The target was the Halobacterial output domain-containing protein from Natrinema.

Target sequence: MIVRQIEGSDSPSQTVLRAVATETNTPVLELEPLYDTIDPEALNTLVTGNGAVRVAFDYQDFTVTVDAERVVLE

Starting minibinder: SPEEALREIARKVEIAIKAARNPVIYRRRRYGSGKAGIYIRVDEDEAKIEVEGVDEKGRIRARVEIFLTPEELALLLQ

Co-folded model of the target and the binder:
Amino acid sequence: MIVRQIEGSDSPSQTVLRAVATETNTPVLELEPLYDTIDPEALNTLVTGNGAVRVAFDYQDFTVTVDAERVVLE
Amino acid sequence: SPEEALREIARKVEIAIKAARNPVIYRRRRYGSGKAGIYIRVDEDEAKIEVEGVDEKGRIRARVEIFLTPEELALLLQ
């Protein structure tokens, strides 16, 4: 289980990409497009909006969980 | 206002459908054969709207959970 806090300068989707790139030692450009798995703009809108939202999806052999505070890779 | 709260919940569901690619909108012709749904789950400690999404092969690969306050749940159920 890998936990990445979402920094104020980053979007949730950027945090997902960066976390997966780091854990797989793979440049972001060589990863499968996140867009093929989840809509990154809609993801960002949901998790940064008001209220409590949690999003989970399979990406790059991880189960990824995202909320307003963090990205979790399992 | 109650009307504004309900519109906000509806907007979140619409965005969740897009994010997860729930088949009600994106795979209409496969209605009845699709497995991904939209559910309200309520138990003693929490209430949420759960939106499932599928990949191009029809497998459930995404889930959005929109947590509801007791007040929001009450509005939905009236």

All structures here were modeled, so every effect on binding is a prediction rather than a measurement.

Design 1 introduced p.Ile17Pro, p.Lys48Ser, p.Ile60Glu and p.Arg63Ser into the starting binder, the initial baseline. Lys48 had sat near target Arg54, and Arg63 had paired backbones with target Ala56. The variant was predicted to underperform the baseline badly and could not be placed reliably on the target. Proline may have disrupted the binder's first helix.

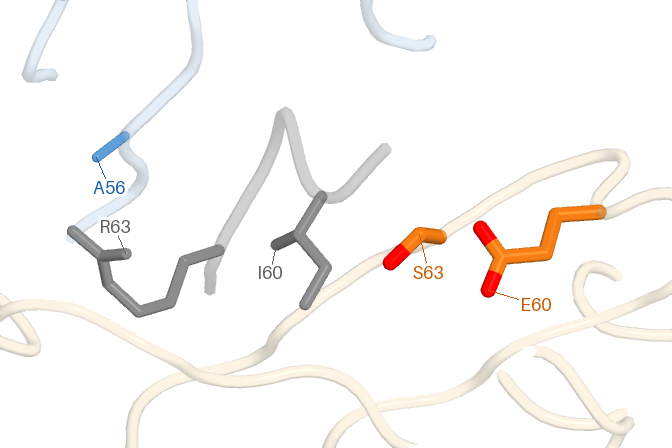
Mutations p.Arg63Ser and p.Ile60Glu are overlaid on the baseline pose with target Ala56 (old side chains gray, new orange, target blue). Only one of the repeated predictions is pictured each time, with dashes for its possible hydrogen bonds; the description keeps to bonds found in a majority of the models.

Design 2 combined p.Ala16Ile, p.Lys18Asp, p.Arg21Lys and p.Ala62Leu. Arg21 had hydrogen-bonded to the backbone of target Tyr35 and Asp36, while the others had only grazed the target. Predicted affinity decreased sharply. The binder shifted, with Ile16 against target Leu46 but Asp18 and Lys21 disengaged. Added bulk, or repulsion between Asp18 and target Asp39, may have displaced the helix.

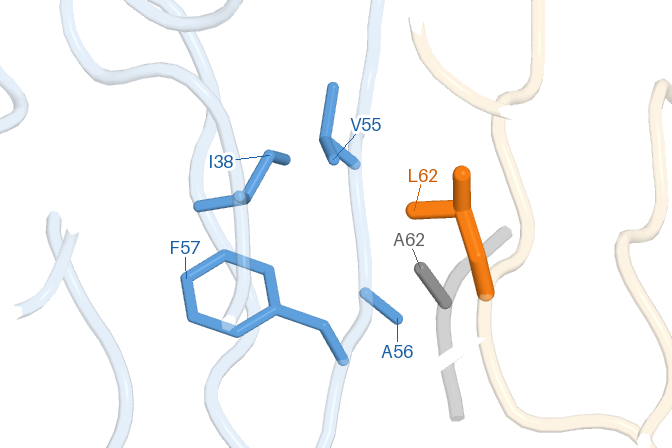
Mutation p.Ala62Leu is shown with target Ile38, Val55, Ala56 and Phe57.

Design 3 carried p.Ile15Tyr, p.Arg61Lys and p.Glu65Leu. Ile15 had rested on target Ala42 and Leu46; Arg61 and Glu65 had formed salt bridges with target Asp58 and Arg54, respectively. Relative to the baseline, modeled affinity fell. Tyr15 also reached target Thr45 and the strands stayed paired, but both bridges vanished, a plausible cause.

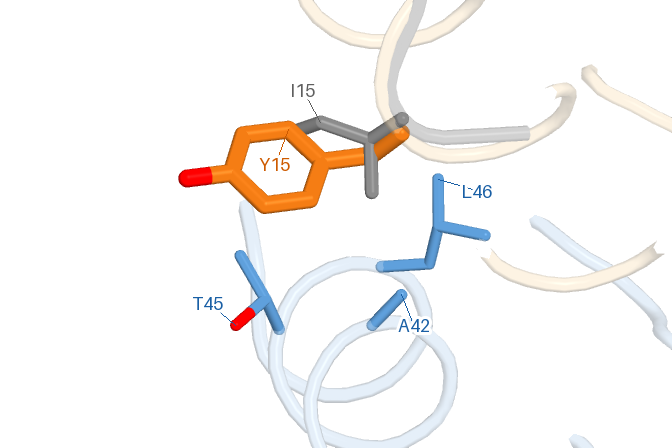
Mutation p.Ile15Tyr is shown with target Ala42, Thr45 and Leu46.

Design 4 tried p.Ala20Leu, p.Gly34Ser and p.Phe67Pro. Only Phe67 had been engaged, lying against target Ala52 and Arg54. The predicted effect on binding was essentially nothing, and the baseline stayed. Pro67, lacking an amide hydrogen, lost the backbone bond to target Ala52, and Glu65 lost its salt bridge. New packing, including Leu20 against target Ile38, perhaps compensated.

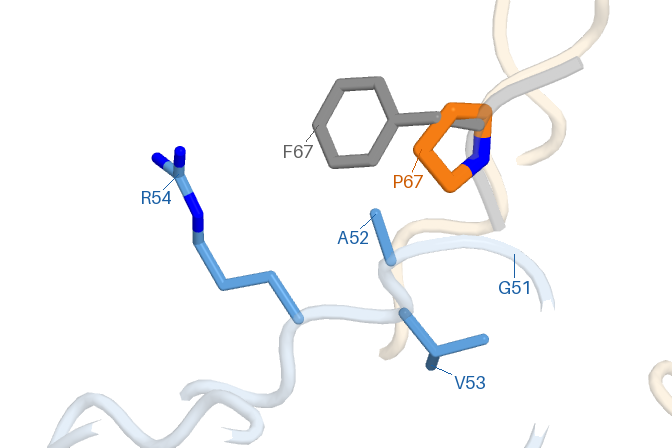
Mutation p.Phe67Pro is shown with target Gly51 through Arg54.

Design 5 made p.Ala20Leu, p.Pro23Leu, p.Lys35Arg and p.Arg63Ser. Only Arg63 had held a steady contact, its backbone bond to target Ala56. These mutations made the binder bind better in the model, and all four entered the baseline. Ser63 kept that bond, while Leu20 met target Ile38 and Leu23 met target Thr37. Binder Asn22 replaced Arg21 in bonding to the backbone of target Tyr35. Broader nonpolar packing probably helped, though no mutation was isolated.

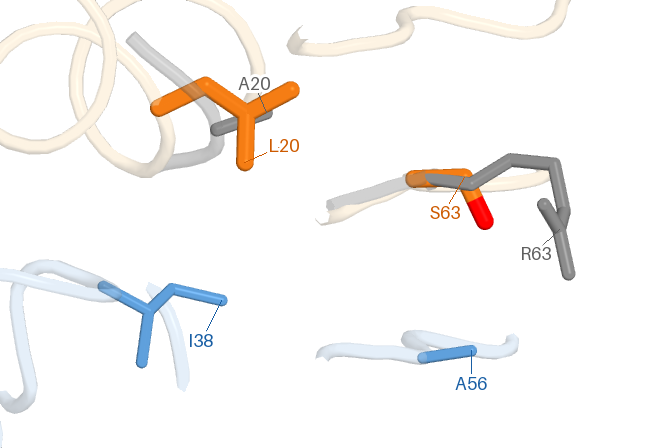
Mutations p.Arg63Ser and p.Ala20Leu are shown with target Ile38 and Ala56.

Design 6 added p.Ala5Lys, p.Asn22Arg and p.Glu52Lys. Of these positions, only Asn22 had engaged the target, at Tyr35. Computationally, this binder compared unfavorably with the baseline. Arg22 traded the hydrogen bond for a salt bridge with target Asp36, and neither lysine made steady contact. The contacts alone did not explain the loss.

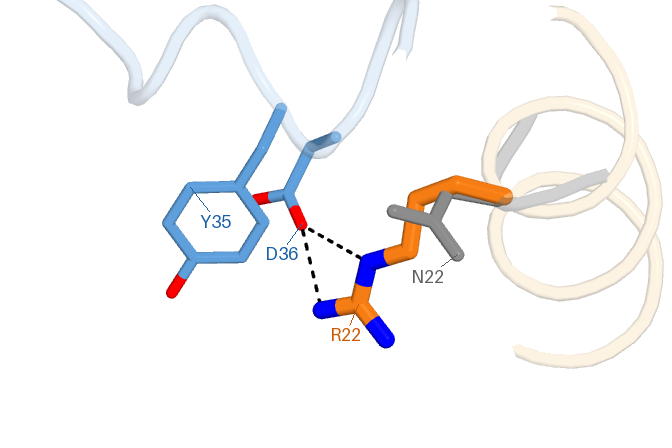
Mutation p.Asn22Arg is shown with target Tyr35 and Asp36.

Design 7 combined p.Ile15Ala, p.Val64Leu, p.Glu65Met and p.Phe67Gly. Ile15 and Val64 had shared target Leu46, while Glu65 and Phe67 had paired with the target's strand. The binder was predicted to fall far short of the baseline. It moved, leaving these positions almost out of contact, probably because helix packing and strand pairing were weakened together.

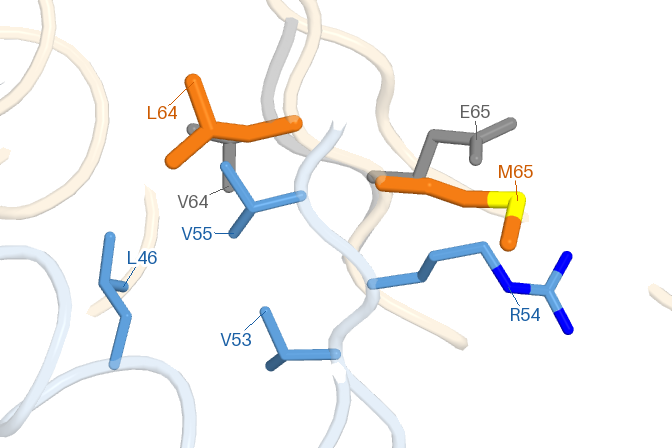
Mutations p.Val64Leu and p.Glu65Met are shown with target Leu46 and Val53 through Val55.

Design 8 carried p.Ala16Gly, p.Tyr26Arg, p.Glu65Asp and p.Phe67Tyr. Ala16 had brushed target Leu46, Tyr26 had touched target Asp36, and the other two had contacted target Arg54. Computed affinity decreased. Tyr67 hydrogen-bonded to that arginine, but Asp65 made no salt bridge, and Leu20 left target Ile38. Aspartate may have been too short, and glycine may have loosened the helix.

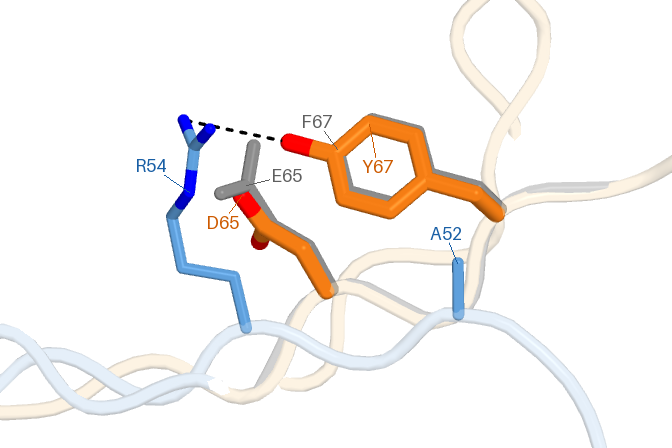
Mutations p.Glu65Asp and p.Phe67Tyr are shown with target Ala52 and Arg54.

Design 9 introduced p.Lys12Leu, p.Ala19Trp and p.Val64Phe. Lys12 and Ala19 had bonded to the target backbone at Asn50 and Asp39, respectively; Val64 had rested on target Leu46 and Val55. Expected affinity fell steeply. All three replacements found packing, Trp19 against target Thr37, Ile38 and Phe57, but both original bonds and the Leu20 contact disappeared. The large rings plausibly crowded the interface.

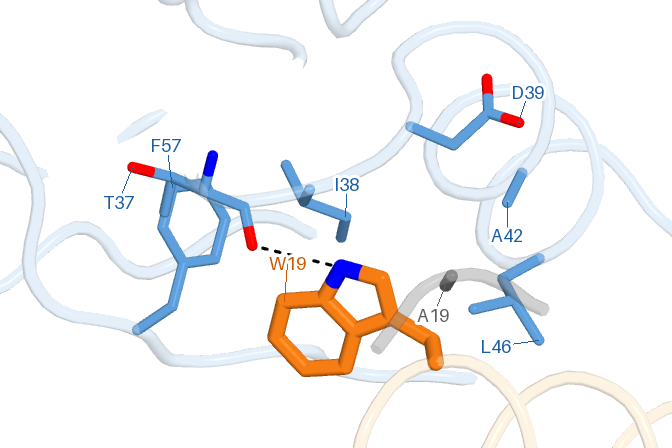
Mutation p.Ala19Trp is shown with target Thr37, Ile38, Asp39 and Phe57.

Design 10 tried p.Lys12Leu, p.Ile15Trp, p.Leu23Lys and p.Val64Asp. The old residues' target partners had included Asn50, Ala42, Thr37 and Val55, respectively. The predicted effect was to reduce binding greatly, and no dependable pose emerged. Burying aspartate against a nonpolar surface was one likely penalty.

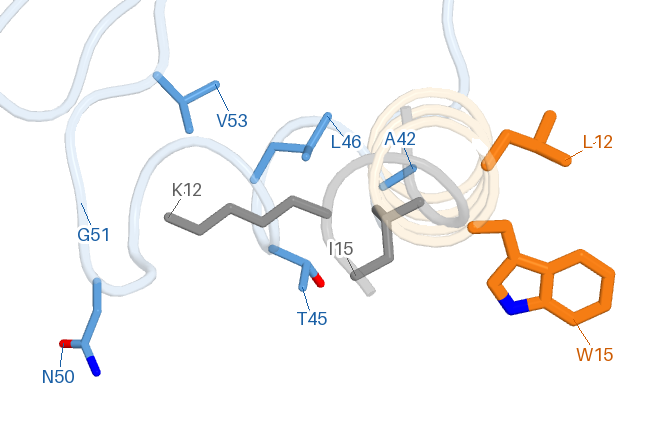
Mutations p.Ile15Trp and p.Lys12Leu are overlaid on the baseline pose with target Ala42, Thr45, Leu46 and Asn50.

Design 11 made p.Ala16Gln, p.Lys18Arg, p.Leu20His and p.Glu65Arg. Ala16 and Leu20 had faced target Leu46 and Ile38; Lys18 and Glu65 had bridged to target Asp39 and Arg54. The changes made modeled binding much worse and left the binder's placement uncertain. Arg65 may have repelled target Arg54, while the polar replacements probably suited their nonpolar neighbors poorly.

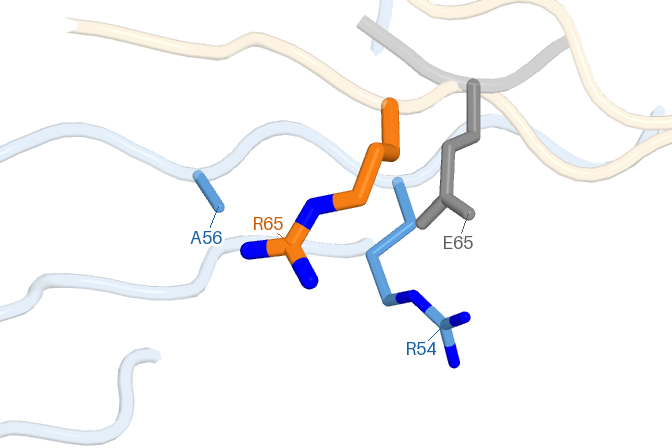
Mutation p.Glu65Arg is overlaid on the baseline pose with target Arg54 and Ala56.

Design 12 combined p.Ile15Val, p.Arg61Gln and p.Glu65Lys. Ile15 had covered target Ala42, Thr45 and Leu46, and the other two had bridged to target Asp58 and Arg54. Computationally, the variant bound less favorably than the baseline. Val15 kept the same partners, but both bridges were lost and Lys65 faced a like charge, suggesting an electrostatic cost.

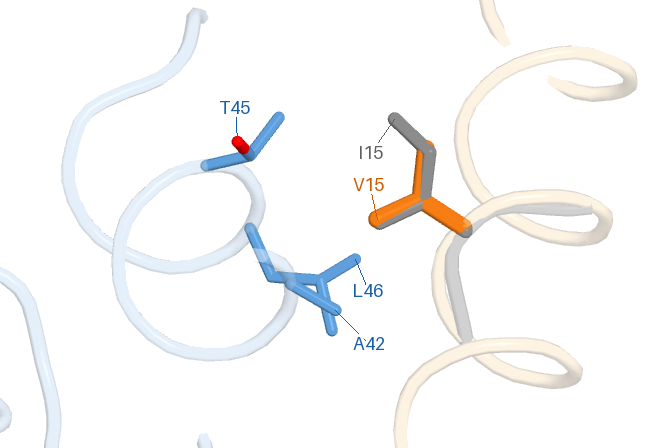
Mutation p.Ile15Val is shown with target Ala42, Thr45 and Leu46.

Design 13 carried p.Asn22Arg, p.Glu52Lys and p.Gly53Ala. Asn22 had contacted target Tyr35; the other two, in the binder's second strand, had no steady target partners. The binder was predicted to outperform the baseline and replaced it. Arg22 lay against target Tyr35 and bridged to target Asp36, although Arg61 lost its bridge. Design 6 had shared two of these mutations, so the difference lay in gaining Ala53, retaining Ala5, or both. An effect on the binder's own fold seemed plausible.

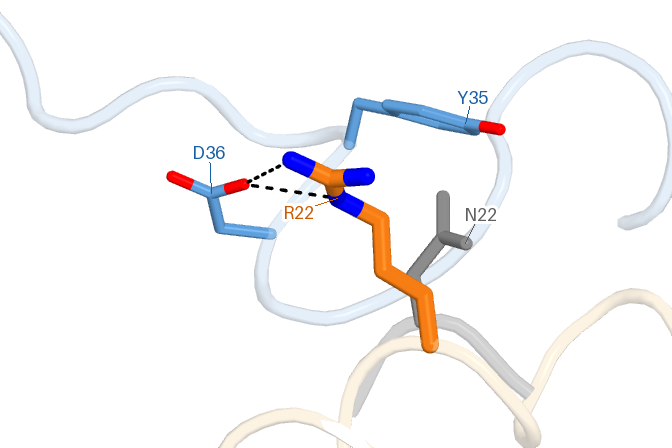
Mutation p.Asn22Arg is shown beside target Tyr35 and Asp36.

Design 14 introduced p.Arg11Ser, p.Ile15Gln, p.Ala16Gly and p.Ala19Arg. The first three positions had faced the target helix around Thr45 and Leu46, and Ala19 had nestled against target Ile38 and Asp39. Predicted affinity decreased greatly. The binder shifted, Arg19 settled on target Ala42 and Leu46, and packing at positions 15 and 20 faded. This helix face apparently tolerated polar replacements poorly.

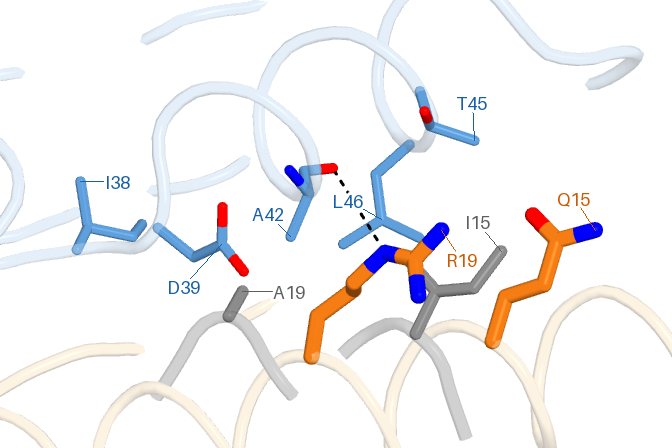
Mutations p.Ala19Arg and p.Ile15Gln are shown with target Ile38, Asp39, Ala42, Thr45 and Leu46.

Design 15 tried p.Arg22Asn, p.Ala36Pro and p.Lys48Ser. Arg22 had bridged to target Asp36, the binder's loop residue Ala36 had no steady target contact, and Lys48 had neighbored target Arg54. Modeled affinity fell far below the baseline. Asn22 exchanged the bridge for its earlier bond to target Tyr35, and the other two made no lasting contact. The lost bridge or a proline-strained loop may have outweighed any relief of repulsion.

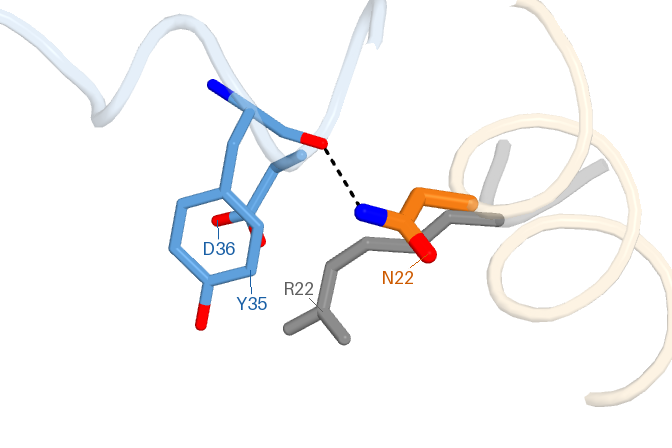
Mutation p.Arg22Asn is shown with target Tyr35 and Asp36.

Design 16 made p.Lys18Arg, p.Arg22Tyr, p.Arg61Val and p.Val64Glu. The first three had engaged target Asp39, Asp36 and Asp58, respectively, and Val64 had covered target Leu46 and Val55. The computed effect was a large reduction in binding, without a trustworthy pose. As in design 10, an acid at nonpolar position 64 was a likely contributor.

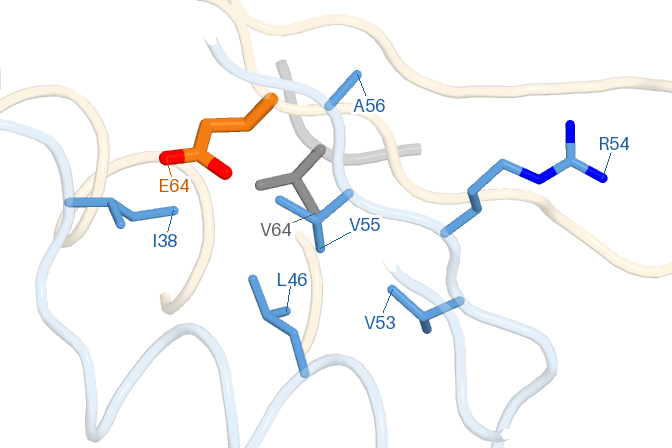
Mutation p.Val64Glu is overlaid on the baseline pose with target Ile38, Leu46 and Val53 through Ala56.

The best overall was design 13, predicted to bind far better than the start, with a confidently modeled interface. It carried p.Ala20Leu, p.Asn22Arg, p.Pro23Leu, p.Lys35Arg, p.Glu52Lys, p.Gly53Ala and p.Arg63Ser.

Final sequence: SPEEALREIARKVEIAIKALRRLVIYRRRRYGSGRAGIYIRVDEDEAKIEVKAVDEKGRIRASVEIFLTPEELALLLQ

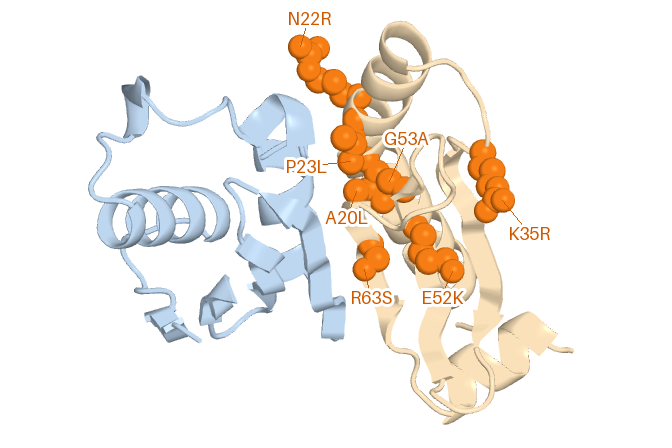
The final complex is shown with the target pale blue, the binder pale orange and the changed side chains as orange spheres.

The predictions favored a binder whose third strand paired backbones, through positions 61, 63, 65 and 67, with target Asp58, Ala56, Arg54 and Ala52. Serine sufficed at 63, whereas every design replacing Glu65, the salt-bridge partner of target Arg54, lost ground. Nonpolar packing came from Ala62 on target Phe57, a compact Val64 on target Leu46 and Val55, and Phe67 on target Ala52 and Arg54.

On the binder's first helix, they favored Ile15 against target Ala42, Thr45 and Leu46, small alanines at 16 and 19, and Leu20 against target Ile38. Basic residues bordered this patch, with Lys12 reaching the backbone of target Asn50, and Lys18 and Arg22 meeting target Asp39 and Asp36. Because mutations came in groups, these preferences remained inferences. On that evidence, the predictions disfavored charge at 64, bulk at 19 or 64, a positive residue at 65, and proline in the middle of the binding helix.